# Reading a nanobody interface on a bacterial DUF4258 protein

The nanobody covered a mixed surface on its target, a bacterial DUF4258 domain-containing protein: a strand carrying aromatic and aliphatic side chains, the loop leading into it, and charged helices nearby. All structures and outcomes here were computed, not measured.

Target sequence: MSDVPGHLRASDAKKRIRCIQKDGWVLFSRHAEDEMRKDELSLRDVENVLRGGVVREPEWENGSWRYHVETSKIRVVIAFRDENTLVVVTAMRRNR

Starting nanobody: QVQLVESGGGLVQPGGSLRLSCAASGFDLDYYVMNWVRQPPGKGLEWVSGINRTGKRTTYADSVEGRFTIIRDNDKKMVYLQMTSLKTEDTAVYYCARYTVIGGEDYFDHEGQGTQVTVSS

This is the structural model for those sequences.
Amino acid sequence: MSDVPGHLRASDAKKRIRCIQKDGWVLFSRHAEDEMRKDELSLRDVENVLRGGVVREPEWENGSWRYHVETSKIRVVIAFRDENTLVVVTAMRRNR
Amino acid sequence: QVQLVESGGGLVQPGGSLRLSCAASGFDLDYYVMNWVRQPPGKGLEWVSGINRTGKRTTYADSVEGRFTIIRDNDKKMVYLQMTSLKTEDTAVYYCARYTVIGGEDYFDHEGQGTQVTVSS
């Protein structure tokens, strides 16, 4: 089983996200806030997706492992900084 | 409209104490990591302290650790910086901010006027 800093399987990432939401550091990049504004997504929308959405297997992008967390209507993309820190990289409404 | 309004600064002697306040409005403070940053005279922004959403974790710059305490009250939409054992090098305009370090890049996006702290013997 892969551990940070390598990458996590989706099930381990889901557990890490839950722990971070409870006691860790959830950071929002400026890009994520700009994208949320465009799609009229609130902070509560993003938090709800992180809490209850489906976590996909990670993808390597721009030098880090990225995790898509999705409901039927919203996708949130995160990266882990360390075991206690995640960054919301972007968020968007799904239109397909 | 997002607003962060800092207050509580002033003139103190070395060894003195101040408590800074930051009143947040126009956004849900409960979801953000909050930080204090400062700008010493003639210098750029310097990160001071951060606090996670719940207040359970705090971090401090080495230069202030043990002397400053960051506190949040999410019900009142307030963030505080309790400063003790002040030194002349703590002289700066202090701002609260919603952003912190991302990917090795420092992101400090202050939105208020700040509050001046002057430590002078």

Numbering is sequential along each chain and follows no antibody scheme. All mutations were in the binder, and the starting nanobody was the first running best.

## R53Y+G103Q

Built from the running best, R53Y+G103Q was predicted to be much the weaker binder. In the binder's CDR2, Arg53 had hydrogen-bonded to the backbone of target Gln21 and formed a salt bridge with target Glu47, whereas Gly103 in CDR3 had no steady contact. The variant could not be placed reliably, but tyrosine's lack of positive charge was a plausible cause.

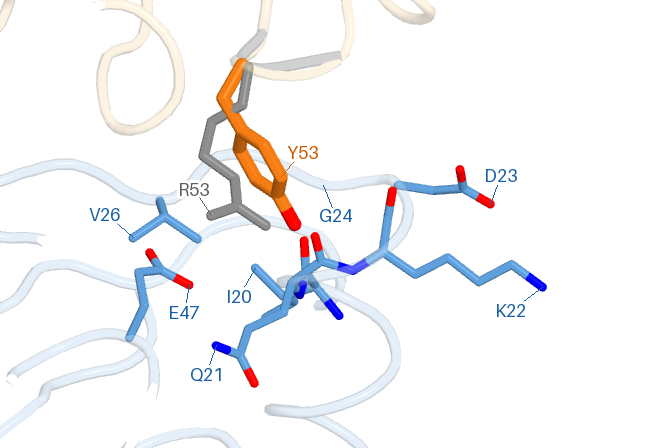
R53Y laid onto the earlier pose near target Gln21 and Glu47, with the old side chain gray, the new one orange and target residues blue. Only one of the repeated predictions is pictured each time, with dashes for its possible hydrogen bonds; the description keeps to bonds found in a majority of the models.

## I51L+R53I+R57T

Between I51L+R53I+R57T and the running best, predicted binding heavily favored the running best. Binder Ile51 had only grazed target Trp25, while binder Arg57 had lain against that ring and bonded to the backbone of target Asp23. The new contacts were uncertain; removing both arginines probably cost CDR2 much of its polar grip.

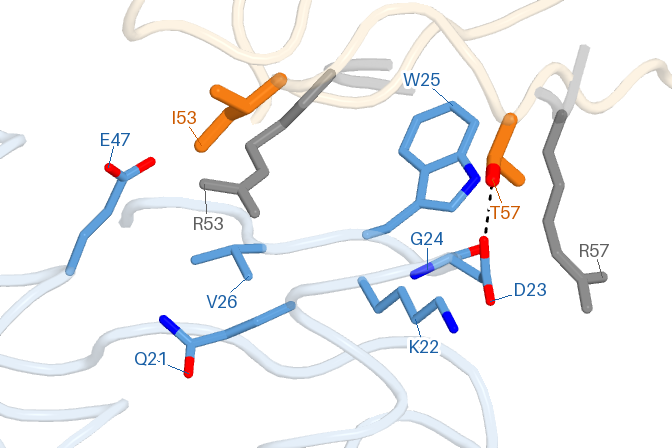
R53I and R57T near target Gln21, Asp23, Trp25 and Glu47.

## R53Y+R98Y+Y107I

With R53Y+R98Y+Y107I engineered in, the target was expected to find the nanobody a looser partner. Binder Arg98 and Tyr107 had merely brushed target Glu33 and Arg30, respectively, so suspicion again fell on losing binder Arg53. Without a trustworthy pose, the milder decline than with R53Y+G103Q went unexplained.

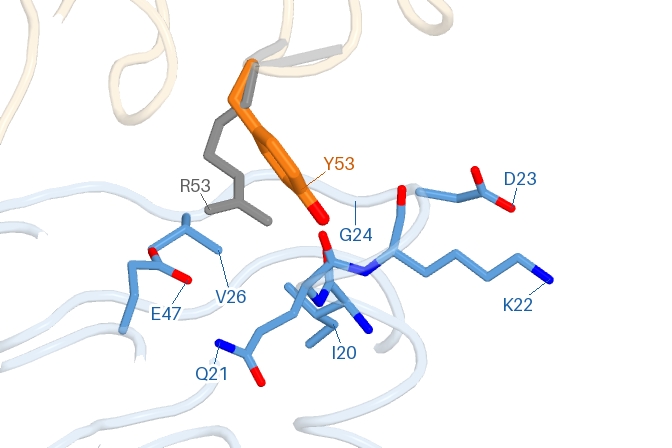
R53Y laid onto the earlier pose beside target Gln21, Val26 and Glu47.

## I51Y+R57N+G104D

Checked in silico, I51Y+R57N+G104D looked like a large downgrade. Binder Ile51 and Gly104 had made only marginal contact, with target Trp25 and Arg81 respectively. No clear binding mode emerged, but asparagine at binder position 57 was probably too short to cover target Trp25 and reach the nearby backbone as arginine had.

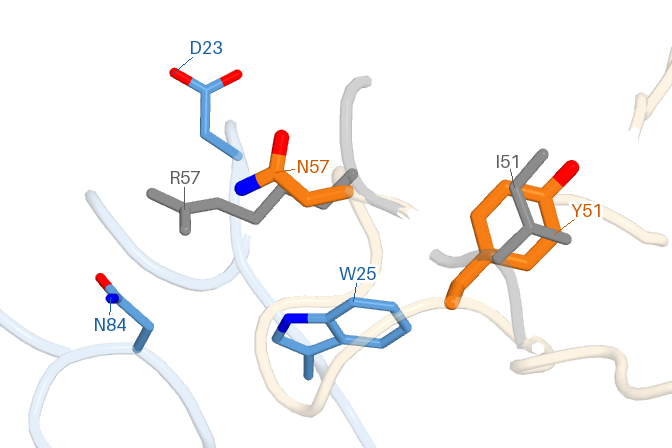
R57N and I51Y laid onto the earlier pose near target Asp23, Trp25 and Asn84.

## N52Y+I102Y+G104Y

When N52Y+I102Y+G104Y was introduced, predicted binding declined. Binder Asn52 had nestled against target Trp25 and bonded to the backbone of target Gly24; binder Ile102 and Gly104 had skimmed target Val87 and Arg81. The tyrosines could not be located with confidence, though a ring may have been too bulky for the asparagine's niche.

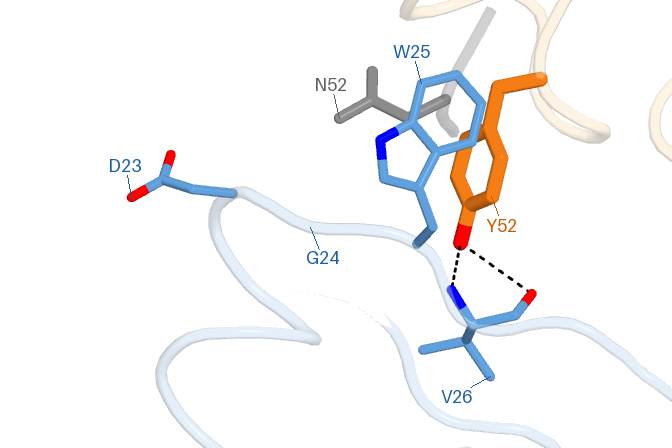
N52Y beside target Gly24 and Trp25.

## N52D+R57Q+R98T

The N52D+R57Q+R98T variant was computed to be a far weaker binder. Its placement was uncertain, but binder Asn52 and Arg57 had both bonded to the target's Asp23–Gly24 backbone. Aspartate cannot donate a side-chain hydrogen bond and might have been repelled by target Asp23, while glutamine lacks arginine's reach and charge.

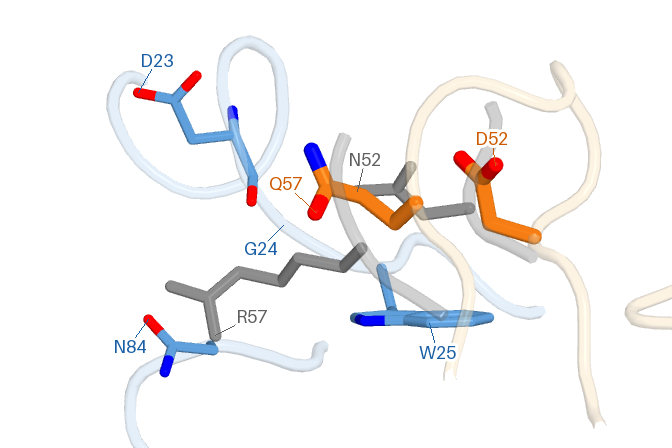
R57Q and N52D near target Asp23, Gly24 and Trp25.

## N52L+R98A

Set against N52L+R98A, the running best held a wide advantage in predicted binding. The variant had no dependable pose. Since binder Arg98 had scarcely met target Glu33, the likelier problem was binder Leu52, similar in size to asparagine but unable to make its hydrogen bond to target Gly24.

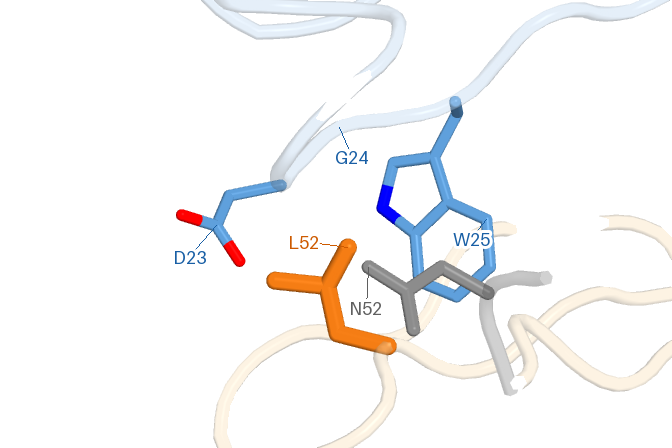
N52L near target Asp23, Gly24 and Trp25.

## Y31V+G103Q

Engineering in Y31V+G103Q was predicted to give the target a looser partner. In the binder's CDR1, Tyr31 had rested on Leu43, Arg44 and Glu47 of a target helix, hydrogen-bonding to the arginine. Valine may have been too short to cover that patch, although the pose was unresolved and G103Q could have contributed.

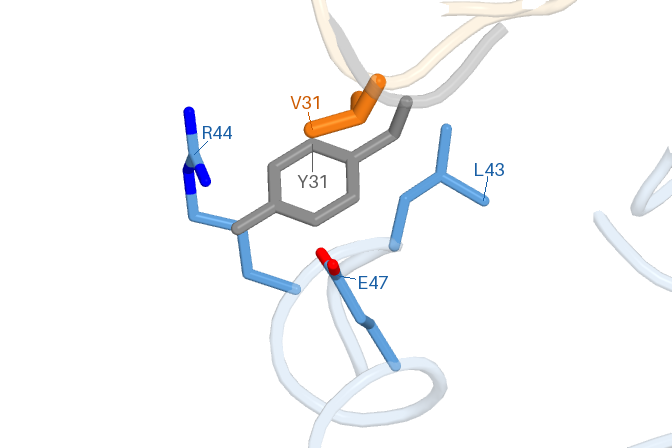
Y31V beside target Leu43, Arg44 and Glu47.

## K56R+Y99I+G103D

In silico, K56R+Y99I+G103D looked like an upgrade, and it replaced the starting nanobody as the running best. Binder Lys56 had hardly reached target Lys22 and Asp23; arginine bonded to the backbone of the former and formed a salt bridge with the latter, a job suited to its broad guanidinium group.

Binder Tyr99 had leaned on target Glu33, whereas isoleucine lightly touched target Leu27 and Phe28. Next door, binder Thr100 gained hydrogen bonds to the backbone of target Phe28 and Arg30, and binder Val101 paired its backbone with that of target Phe28. The smaller residue may have let CDR3 settle along the strand, though no mutation was tested alone. Binder Asp103 found no steady partner, and binder Tyr32 lost its bond to target Glu33.

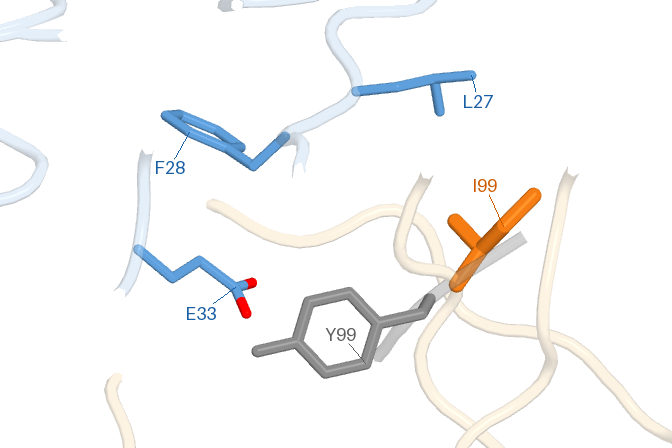
Y99I near target Leu27, Phe28 and Glu33.

## Y31M+Y107T

On introducing Y31M+Y107T, modelled binding improved, and both mutations were carried forward. Binder Met31 still covered target Leu43, Arg44 and Glu47 without tyrosine's hydrogen bond, suggesting that reach, which valine lacked, mattered more. Binder position 107 had no steady contact either way.

Elsewhere, binder Asn52 gained a bond to the backbone of target Asp23, and binder Arg57 one to target Asn84. Binder Thr100 lost its bonds to the target backbone but came to rest against target Arg30.

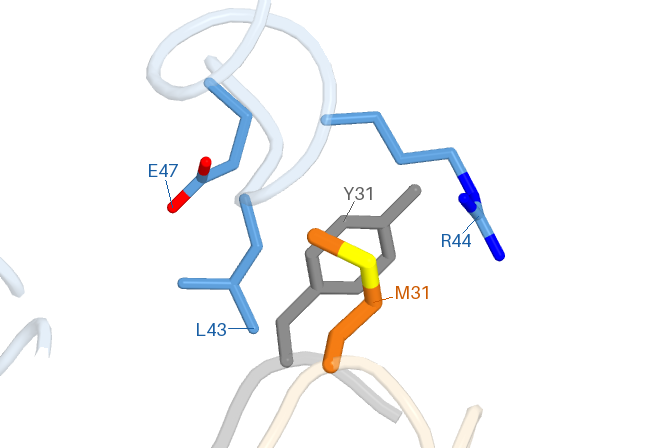
Y31M beside target Leu43, Arg44 and Glu47.

## Y32T+T54S+T107Y

Built from that design, Y32T+T54S+T107Y was predicted to be the stronger binder and became the running best, with tyrosine back at position 107. The mutated residues did not explain why: binder Thr32 touched target Leu43 less than tyrosine had, binder Ser54 stayed at the fringe of target Lys22 and Asp23, and binder Tyr107 made no steady contact.

The benefit may have been indirect, since binder Thr100 recovered its bonds to the backbone of target Phe28 and Arg30. It came despite binder Asp109 now lying near the like charge of target Glu33.

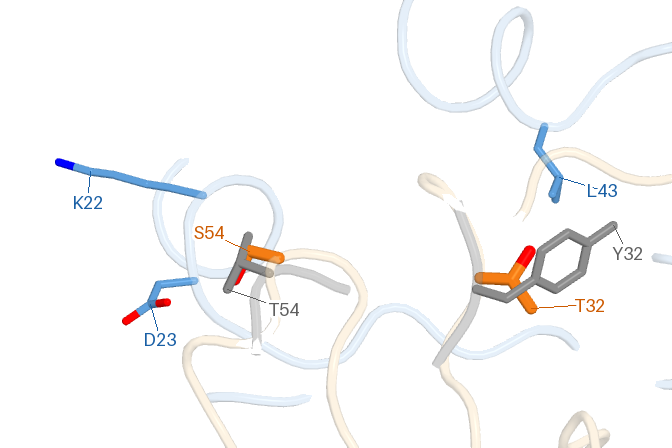
T54S and Y32T with target Lys22, Asp23 and Leu43.

## V33F+N52Q

For V33F+N52Q versus the running best, the predicted advantage lay strongly with the running best. Binder Val33 had fitted against target Trp25 and Leu27, and binder Asn52 had bonded to the target's Asp23–Gly24 backbone. Both replacements were larger and may have crowded this spot, but there was no reliable pose to confirm it.

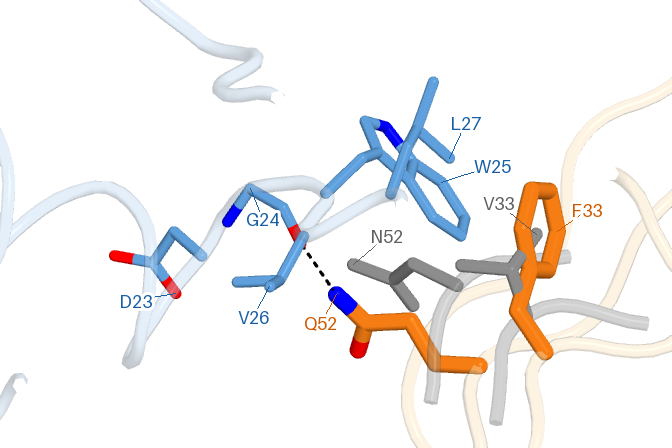
N52Q and V33F near target Asp23, Gly24, Trp25 and Leu27.

## T59Y+V101Q

With T59Y+V101Q, the nanobody was expected to be a much looser partner. Binder Thr59 had flanked target Trp25, while binder Val101 had sat among target Leu27, Phe28 and Val87, pairing backbones with target Phe28 and Arg30. The new geometry was unclear; either a polar glutamine in that greasy site or a bulky tyrosine beside the tryptophan could have been responsible.

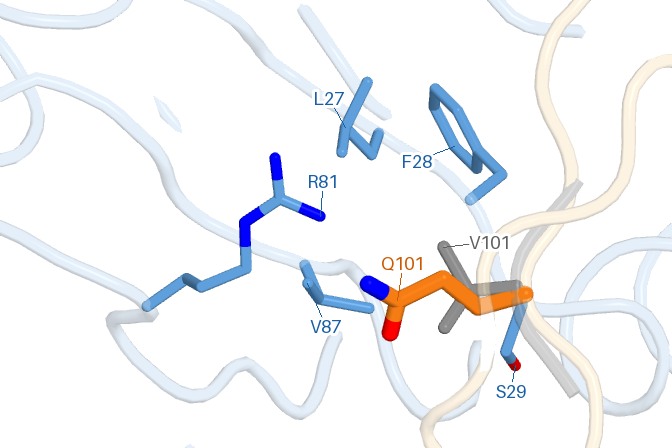
V101Q near target Leu27, Phe28 and Val87.

## N52M+R53H+R57N

Checked computationally, N52M+R53H+R57N looked like a severe downgrade. The original side chains had bonded to the target backbone at Gln21, Asp23 and Gly24 and engaged target Glu47 and Asn84. No convincing complex emerged, probably because methionine cannot stand in as a donor, and histidine and asparagine are too short to mimic arginine.

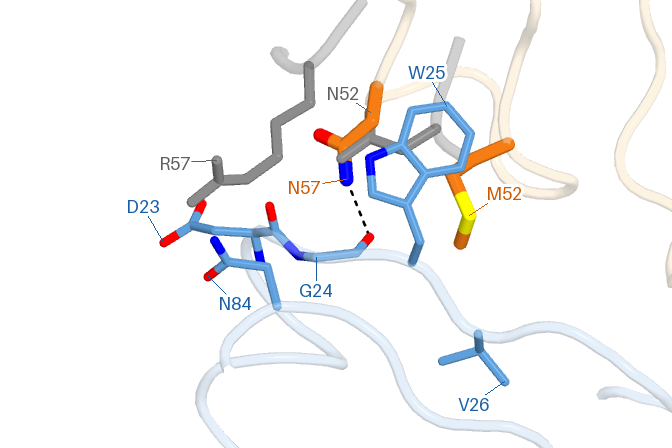
R57N and N52M near target Asp23, Gly24, Trp25 and Asn84.

## D30E+I99Y+V101I

When D30E+I99Y+V101I was introduced, predicted binding fell sharply. Binder Asp30 had formed a salt bridge with target Arg44, which the longer glutamate only grazed. Binder Tyr99 kept contact with target Leu27 and added a bond to target Arg81, but binder Ile101 traded target Leu27 and Phe28 for Ser29, retaining its contact with target Val87 and backbone bond to target Arg30. Bonds from binder Arg57 to target Asn84 and binder Thr100 to target Glu33 also vanished. Together, these losses apparently outweighed the new bond.

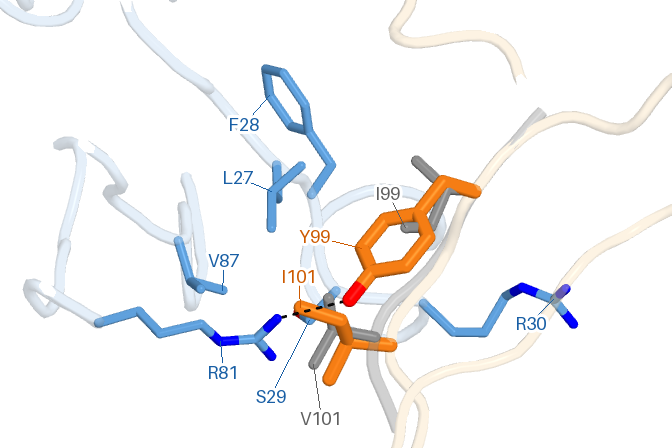
V101I and I99Y with target Leu27, Phe28, Ser29, Arg81 and Val87.

## T32Y+I99Y

The T32Y+I99Y variant was modelled as much weaker than the running best. Locally it looked attractive: binder Tyr32 regained fuller contact with target Leu43, and binder Tyr99 again bonded to target Arg81. Binder Arg53 and Val101 also picked up target Val26 and Ser29. However, binder Arg57 let go of target Asn84, and binder Thr100 no longer rested against target Arg30. Similar losses in both I99Y variants hinted that the ring disturbed the wider fit.

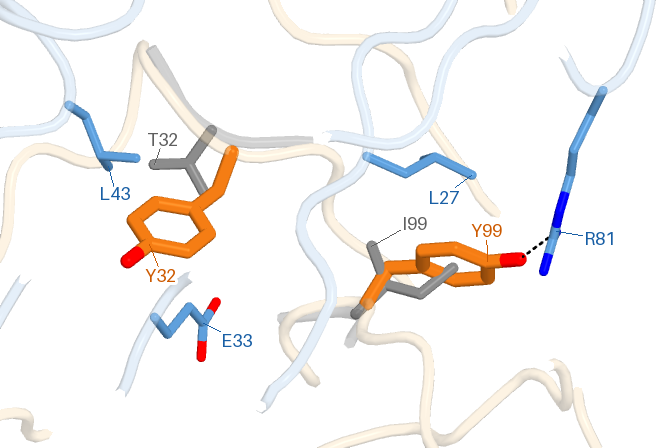
I99Y and T32Y with target Leu27, Glu33, Leu43 and Arg81.

## The final design and what the target wants

The overall best was Y31M+Y32T+T54S+K56R+Y99I+G103D, predicted to bind far better than the start, with a confidently modelled interface.

Final nanobody: QVQLVESGGGLVQPGGSLRLSCAASGFDLDMTVMNWVRQPPGKGLEWVSGINRSGRRTTYADSVEGRFTIIRDNDKKMVYLQMTSLKTEDTAVYYCARITVIDGEDYFDHEGQGTQVTVSS

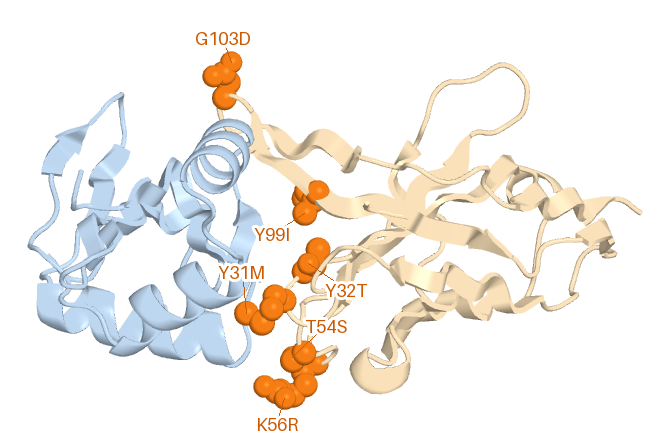
The whole final complex, with the target pale blue, the binder pale orange and side chains that differ from the start as orange spheres.

The predictions favored a binder that satisfied the target's exposed backbone while covering its hydrophobic strand. In CDR2, that meant hydrogen-bond donors: a compact Asn52 and long arginines at 53, 56 and 57, with Arg53 and Arg56 also meeting target Glu47 and Asp23. Over target Trp25 and Leu27, they favored modest, branched side chains at binder Val33, Thr59 and Ile99, with binder Thr100 and Val101 bonding along the target backbone. Binder position 31 suited a long, flexible methionine, and binder Asp30, Asp106 and Asp109 complemented target Arg44, Arg81 and Arg30.

Because mutations always came in groups, individual preferences remain inferences. Still, the predictions argued against replacing binder Asn52, Arg53 or Arg57, shortening position 31 to valine, enlarging Val101, or placing aromatic rings at 33, 59 or 99.